# Side-chain swaps in a minibinder against a MaoC-like domain

The starting design is an 89-residue minibinder that lays one strand along a MaoC-like domain-containing protein from Planococcaceae. All structures and binding effects described here are computed, not measured.

Target sequence: MNEIQLILTQQEIENYAEISGDYNPIHLDEEQAMKHGFSRRIAHGMLIMGKAWSNVSNSLLTPTHFPKEYELDFYSPIHAEEIVTLRIKLDADKLQIEGICNGKIVIKGSIIVT

Starting binder: GYEVLKETVTVNPTTETLPEIVANDRIKLFVDVEEDKERGELIVTVKMVVSNRKTGKVYKEKTVTLRMPPEMPGLIMLIILLLFISKLF

The two are predicted to dock like this:
């Protein structure tokens, strides 16, 4: 079992909005996020997925690995600047991933690598 | 150095107008790599599916087929970056 920290800064979220064109105000505008029921701005699902891969590959994999299949289930929003602990189990070519924040699973998934 | 050969986007309407709900969502990525032996290049197909994890209803999917040089370490990160740059809409 390996543990890796995952954090999405507000700057990263703003950069991703610009690159992706996903300017949904729940990611960018604190008042709009709160109006929609979030305690603060939240990270894009796609950004979470990409950042998790980057952290896992840099910590546990070699440059030759790629995500042949990558599945991520979202259980709760991940807020900007929030620290998520990724718990990772490697079994042959499959990584099992759980992301935990404040004692609760916020994301869960798996990656099949080559 | 890459060339987009094909891009397909499907967006299924939802009856809900709620904000982005991440609590029931699933994102699934499939990557297939084939060799174009005539060109000595790779043909990479990336498919991404966004769905409700409880009902299985697909909200959106995108498939992009790329031709790229046969470079070993950069492909993984390049594919991930391309998915984020190209948006799944």
């Amino acid at each position: 079992m390996n543990e890796i920290q995952l954090i999405l800064t507000q700057q990263e979220i703003e950069n991703y909005a610009e690159i992706s064109g996903d300017y949904n105000p729940i990611h960018l505008d604190e008042e709009q996020a709160m109006k929609h029921g979030f305690s603060r701005r939240i990270a894009h699902g796609m950004l979470i997925m990409g950042k998790a891969w980057s952290n896992v590959s840099n910590s546990l994999l070699t440059p030759t690995h790629f995500p042949k299949e990558y599945e991520l289930d979202f259980y709760s929003p991940i807020h900007a600047e929030e620290i998520v602990t990724l718990r990772i189990k490697l079994d042959a070519d499959k990584l099992q991933i759980e992301g935990i924040c404040n004692g609760k699973i916020v994301i869960k998934g798996s990656i099949i690598v080559t | 150095g890459y060339e987009v050969l094909k891009e397909t986007v499907t967006v299924n309407p939802t009856t809900e107008t709620l904000p982005e709900i991440v609590a029931n969502d699933r994102i699934k990525l499939f990557v297939d790599v084939e060799e174009d032996k005539e060109r000595g290049e790779l043909i990479v197909t990336v498919k991404m599916v966004v769905s409700n994890r409880k009902t299985g209803k697909v909200y959106k999917e995108k498939t992009v087929t790329l031709r790229m040089p046969p470079e070993m370490p950069g492909l993984i990160m390049l594919i991930i970056l391309l998915l984020f740059i190209s948006k799944l809409f």

Binder residues Asn24, Asp25, Ile27, Leu29 and Val31 form a ladder of backbone hydrogen bonds with target Phe74, Leu72, Tyr70 and Lys68. Along this strand, strand 2, Ile27 and Leu29 rest against target Met49, while Arg26 and Lys28 form salt bridges with the acidic patch of target Glu71 and Asp73. Binder helices 1 and 2 add further contacts. Each variant is compared with the parent, the best design up to that point.

## The helices and the C-terminal loop

The swap p.Ile85Pro ranks far better than the start. In the binder's C-terminal loop, Ile85 leans on target Ile19, whereas proline only grazes target Tyr16, Ser20 and Asp22. The binder repositions, bringing its Leu18 against target His36 and Phe38, so the benefit may come from a stiffer loop favoring a different seating. This variant becomes the parent.

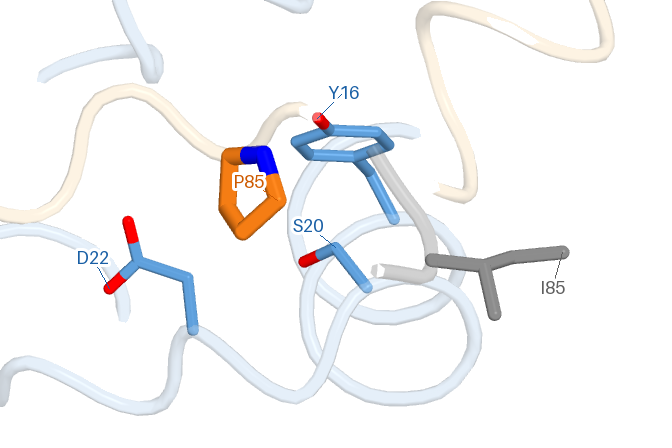
The p.Ile85Pro site near target Tyr16, Ser20 and Asp22 (blue), with the old side chain gray, the new one orange and the old binder overlaid on the new pose. Only one of the repeated predictions is pictured each time, with dashes for its possible hydrogen bonds; the text follows the consensus of the predictions, so the two can differ.

With p.Ala23Val, predicted affinity falls sharply. Both side chains, in helix 1, merely brush target Phe74 and Tyr75, but the binder moves and its Leu18 and Val22 lose target Phe38. The contacts at position 23 do not explain the movement, and alanine stays.

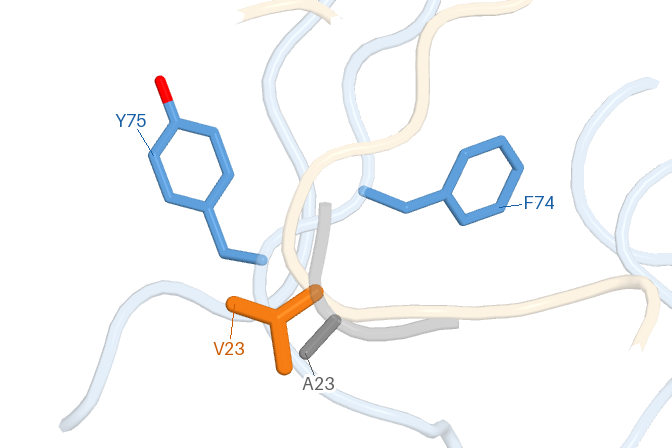
The p.Ala23Val site beside target Phe74 and Tyr75.

The swap p.Met77Lys is predicted to destabilize the complex greatly and is dropped. From helix 2, methionine nestles among target Met49, Gly50, Trp53 and Tyr70. Lysine finds no lasting partner and the binder shifts, probably because this largely nonpolar pocket cannot compensate a buried charge.

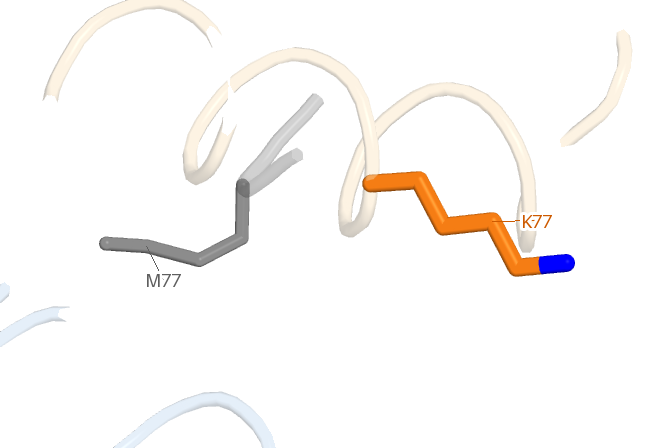
The p.Met77Lys site, with the old binder overlaid on the new pose and no target residue near enough to draw.

Also in helix 2, p.Ile80Leu is predicted to be neutral. Either isomer only skims target Met46, which may leave little to gain from a change of branching. The parent stands.

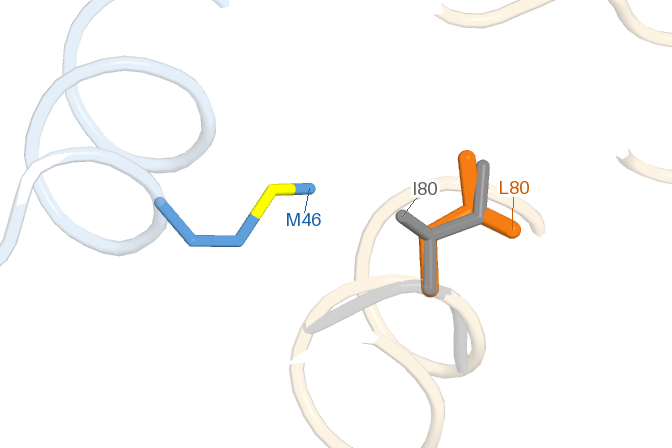
The p.Ile80Leu site near target Met46.

The variant p.Ala23Ile + p.Met77Tyr ranks far worse and is set aside. Binder Ile23 reaches target Pro77, but Tyr77 gives up methionine's pocket for a glancing contact with target Ser54, and the binder moves. A rigid ring may fit the pocket poorly, although the two effects are not separated.

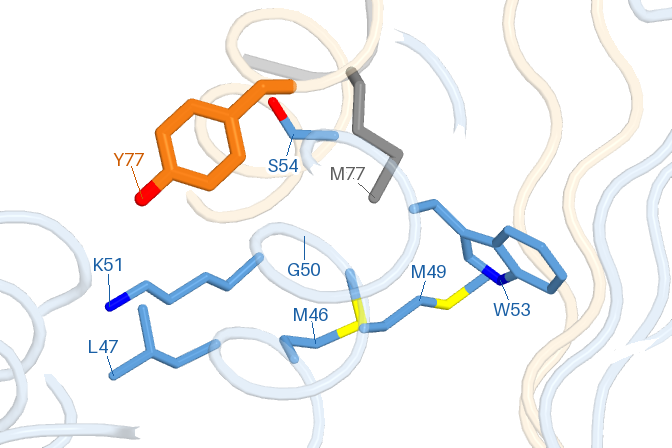
The p.Met77Tyr site with target residues including Met49, Gly50, Trp53 and Ser54.

Back in the C-terminal loop, p.Pro85Trp is expected to reduce affinity. Tryptophan presses on target Ser20, but binder Lys87 loses target Asp22, and binder Pro19 loses target His36 and Phe38. Proline is retained; its advantage over both isoleucine and tryptophan suggests that compactness or backbone restraint matters here.

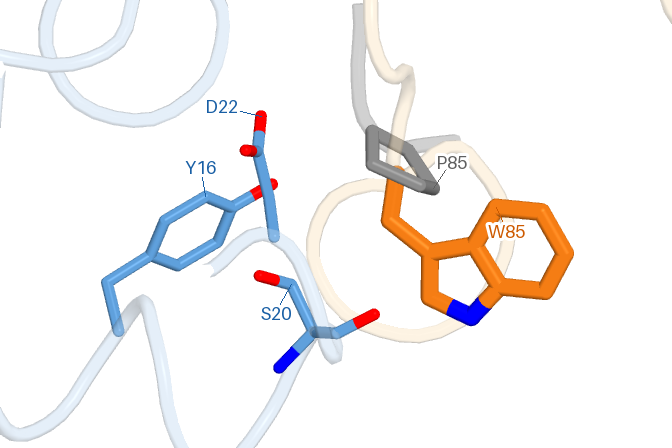
The p.Pro85Trp site with target Tyr16, Ser20 and Asp22.

## Helix contacts and the connecting loops

Predicted affinity rises with p.Pro19Ile + p.Leu82Lys, which becomes the parent. In helix 1, binder Ile19 keeps proline's contacts with target Gly37 and Phe38 but not His36. In helix 2, Lys82 lies against the target's Ile19, as leucine does. Restoring a backbone NH to the helix or placing a charge near solvent might help, but the contacts single out neither swap.

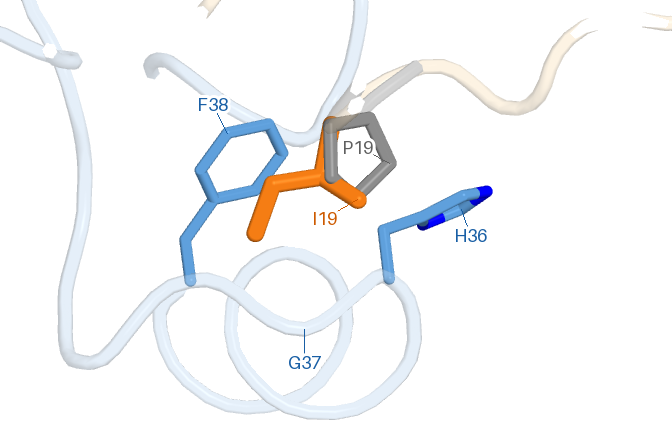
The p.Pro19Ile site beside target His36, Gly37 and Phe38.

The loop swap p.Gly74Pro ranks level with the parent and is not kept. Glycine's faint contacts with target Pro63 and His65 give way to a firmer one with Thr64, which apparently brings no net advantage.

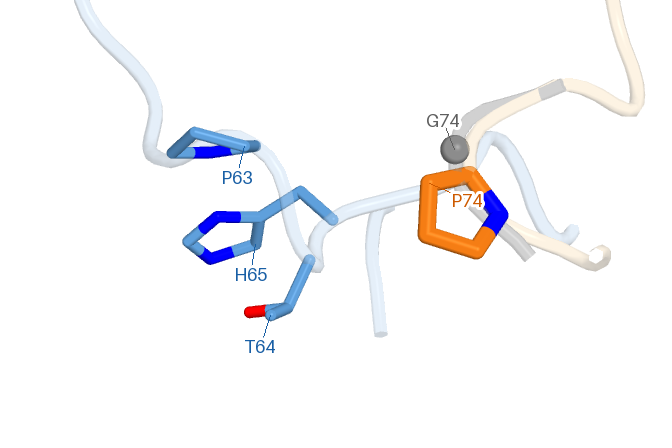
The p.Gly74Pro site near target Pro63, Thr64 and His65.

The pair p.Ile19Lys + p.Met77Val is predicted to be deleterious and is discarded. Binder Lys19 preserves the contacts with target Gly37 and Phe38 and adds a hydrogen bond to the Gly37 backbone. The shorter Val77 still meets target Gly50 and Trp53 but misses Met49 and Tyr70. An underfilled pocket is a plausible cause, though lysine may contribute.

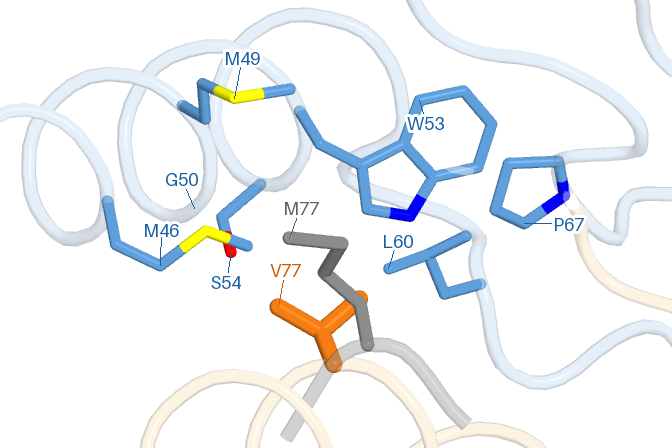
The p.Met77Val site with target residues including Met49, Gly50 and Trp53.

Predicted affinity hardly changes with p.Arg53Leu. Like arginine, leucine in this binder loop sits against target Asp73 and Tyr75, but it cannot hydrogen-bond through its side chain to the Phe74 backbone. Binder Asn24 gains a backbone bond to that residue, perhaps compensating. Arg53 remains.

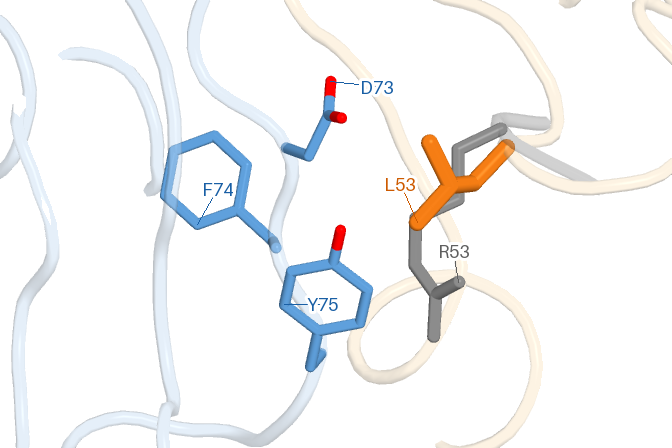
The p.Arg53Leu site beside target Asp73, Phe74 and Tyr75.

## The paired strand and its surroundings

The variant p.Asp25Thr + p.Pro73Leu is predicted to stabilize the complex and is carried forward. On strand 2, Thr25 keeps the backbone bond to target Phe74 without aspartate's additional packing. Binder Leu73 settles against target Phe66, which the loop's proline only brushes. Elsewhere, the backbones of binder Lys87 and Phe89 gain hydrogen bonds to target Asp22 and Gly45, respectively. Removing a charge beside an aromatic ring and adding nonpolar contact could both help; neither swap is tested alone.

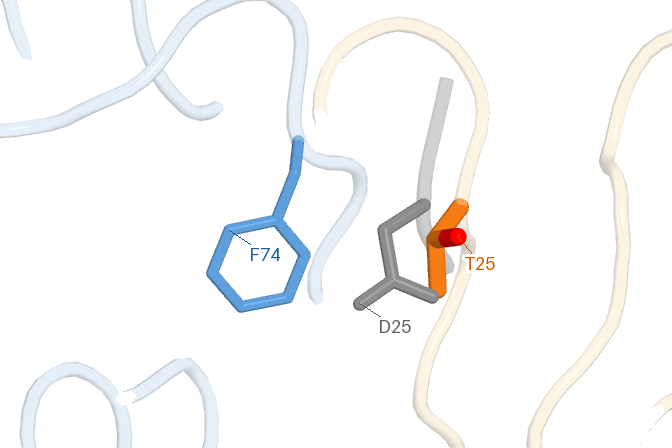
The p.Asp25Thr site next to target Phe74.

In helix 2, p.Leu81Asn ranks about the same as the new parent. Both residues engage target Tyr16, but asparagine trades leucine's nonpolar contacts with target Met46 and Gly50 for a hydrogen bond to the Met46 backbone. The exchange appears even, and leucine stays.

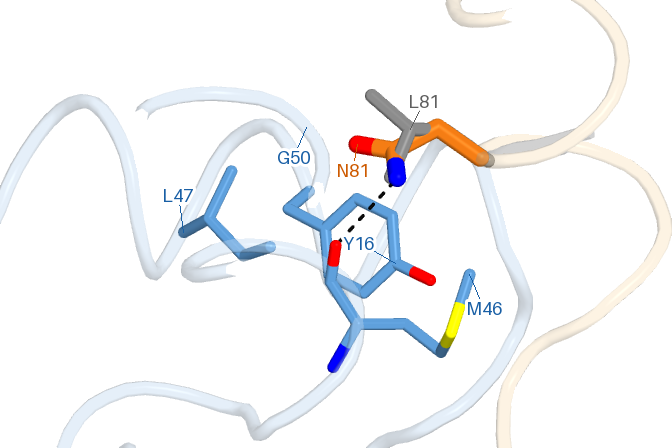
The p.Leu81Asn site among target Tyr16, Met46, Leu47 and Gly50.

The combination p.Leu18Ile + p.Phe89Leu is predicted to be neutral and is not adopted. Binder Ile18 covers target Ile26, His36 and Phe38 just as leucine does. At the binder's C-terminus, Leu89 loses packing against target Gly45 but retains the backbone bond to it and the contact with Phe74. Similar hydrophobic side chains seem to suffice.

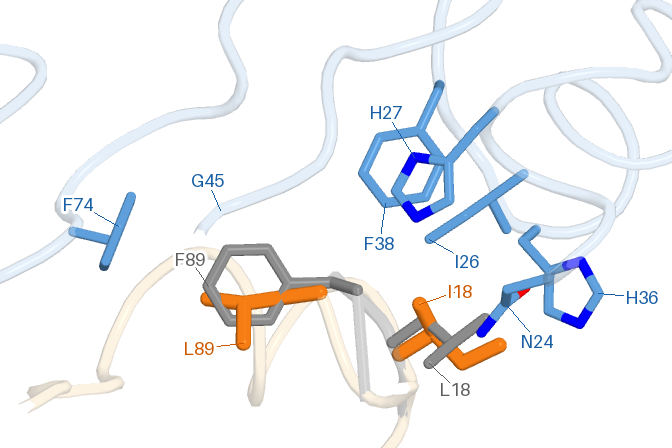
The p.Leu18Ile and p.Phe89Leu sites with target residues including Ile26, His36, Phe38, Gly45 and Phe74.

On strand 2, p.Leu29Phe leaves predicted affinity essentially unchanged. Phenylalanine maintains leucine's contacts with target Met46 and Met49 and the backbone bond to Tyr70, though it no longer rests against that tyrosine. The flexible methionines may accommodate either shape. The parent keeps leucine.

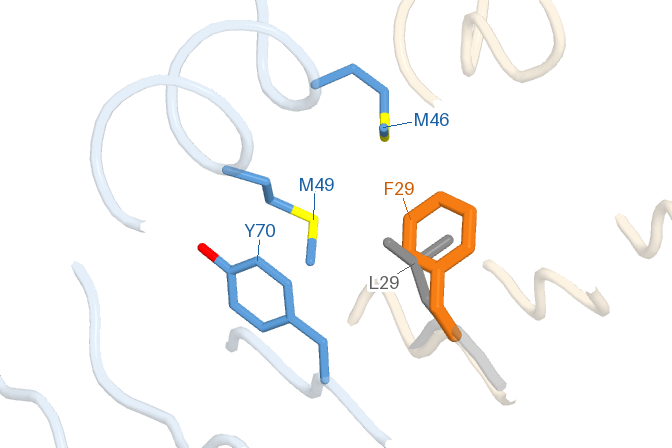
The p.Leu29Phe site with target Met46, Met49 and Tyr70.

The helix 1 swap p.Ile19Leu is expected neither to enhance nor to reduce affinity. Both isomers lie against target Gly37 and Phe38, suggesting that this target loop is indifferent to their branching. Isoleucine is retained.

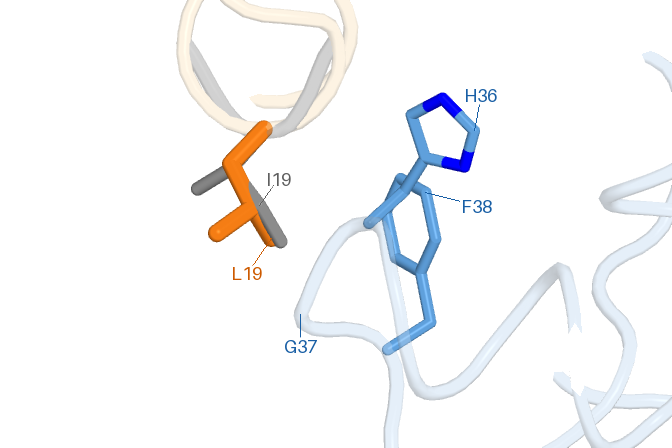
The p.Ile19Leu site beside target His36, Gly37 and Phe38.

The variant p.Ala23Ile + p.Arg26Asp ranks on a par with the parent and does not replace it. Binder Ile23 meets target Tyr75 more fully than alanine does. Binder Asp26 replaces arginine's salt bridges with a like charge near target Glu71 and Asp73, and binder Lys28 also loses its bridge. A new bridge from binder Arg53 to target Asp73, along with the added packing, may offset the expected repulsion.

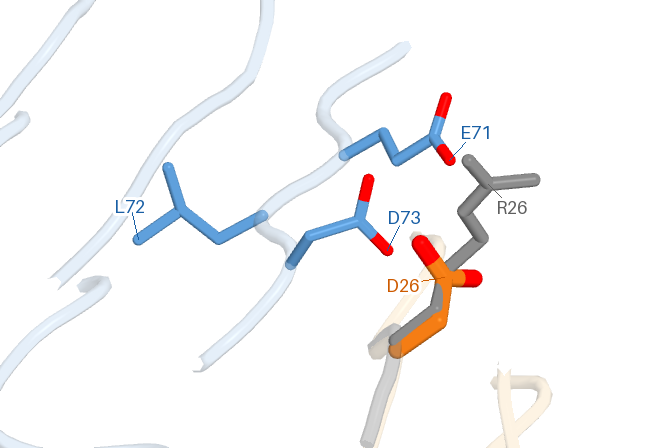
The p.Arg26Asp site facing target Glu71, Leu72 and Asp73.

## The whole interface

The best design carries p.Pro19Ile + p.Asp25Thr + p.Pro73Leu + p.Leu82Lys + p.Ile85Pro. It ranks far better than the start, and its interface is predicted with confidence.

Final binder: GYEVLKETVTVNPTTETLIEIVANTRIKLFVDVEEDKERGELIVTVKMVVSNRKTGKVYKEKTVTLRMPPEMLGLIMLIILKLFPSKLF

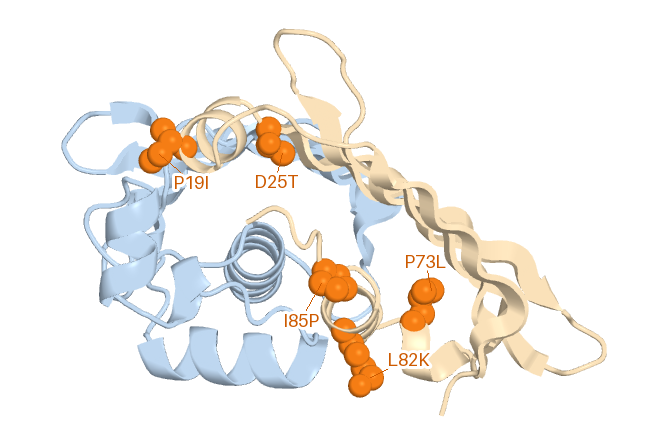
The final complex, with the target pale blue, the binder pale orange and side chains that differ from the start as orange spheres.

The predictions favor a binder strand that pairs with the target backbone from Lys68 to Phe74, with hydrophobic side chains at binder positions 27, 29 and 31 facing target Met46, Met49 and Phe66. Beside it, they favor a long, flexible, nonpolar methionine at binder position 77 and a compact proline at 85. Aliphatic residues at binder positions 18 and 19 cover the target loop around Phe38, while a hydrophobic residue at binder position 89 meets target Phe74. In the binder, Ile19 with Lys82, and Thr25 with Leu73, are supported only as pairs.

Binder positions 29, 53, 74, 80 and 81 tolerate the single swaps tried, and the Arg26 salt bridges appear dispensable, at least alongside Ile23. The predictions disfavor lysine at 77, isoleucine or tryptophan at 85, and valine at 23, although isoleucine at 23 is tolerated in one pairing. Tyrosine and valine at 77 are also suspect, on the weaker evidence of double swaps.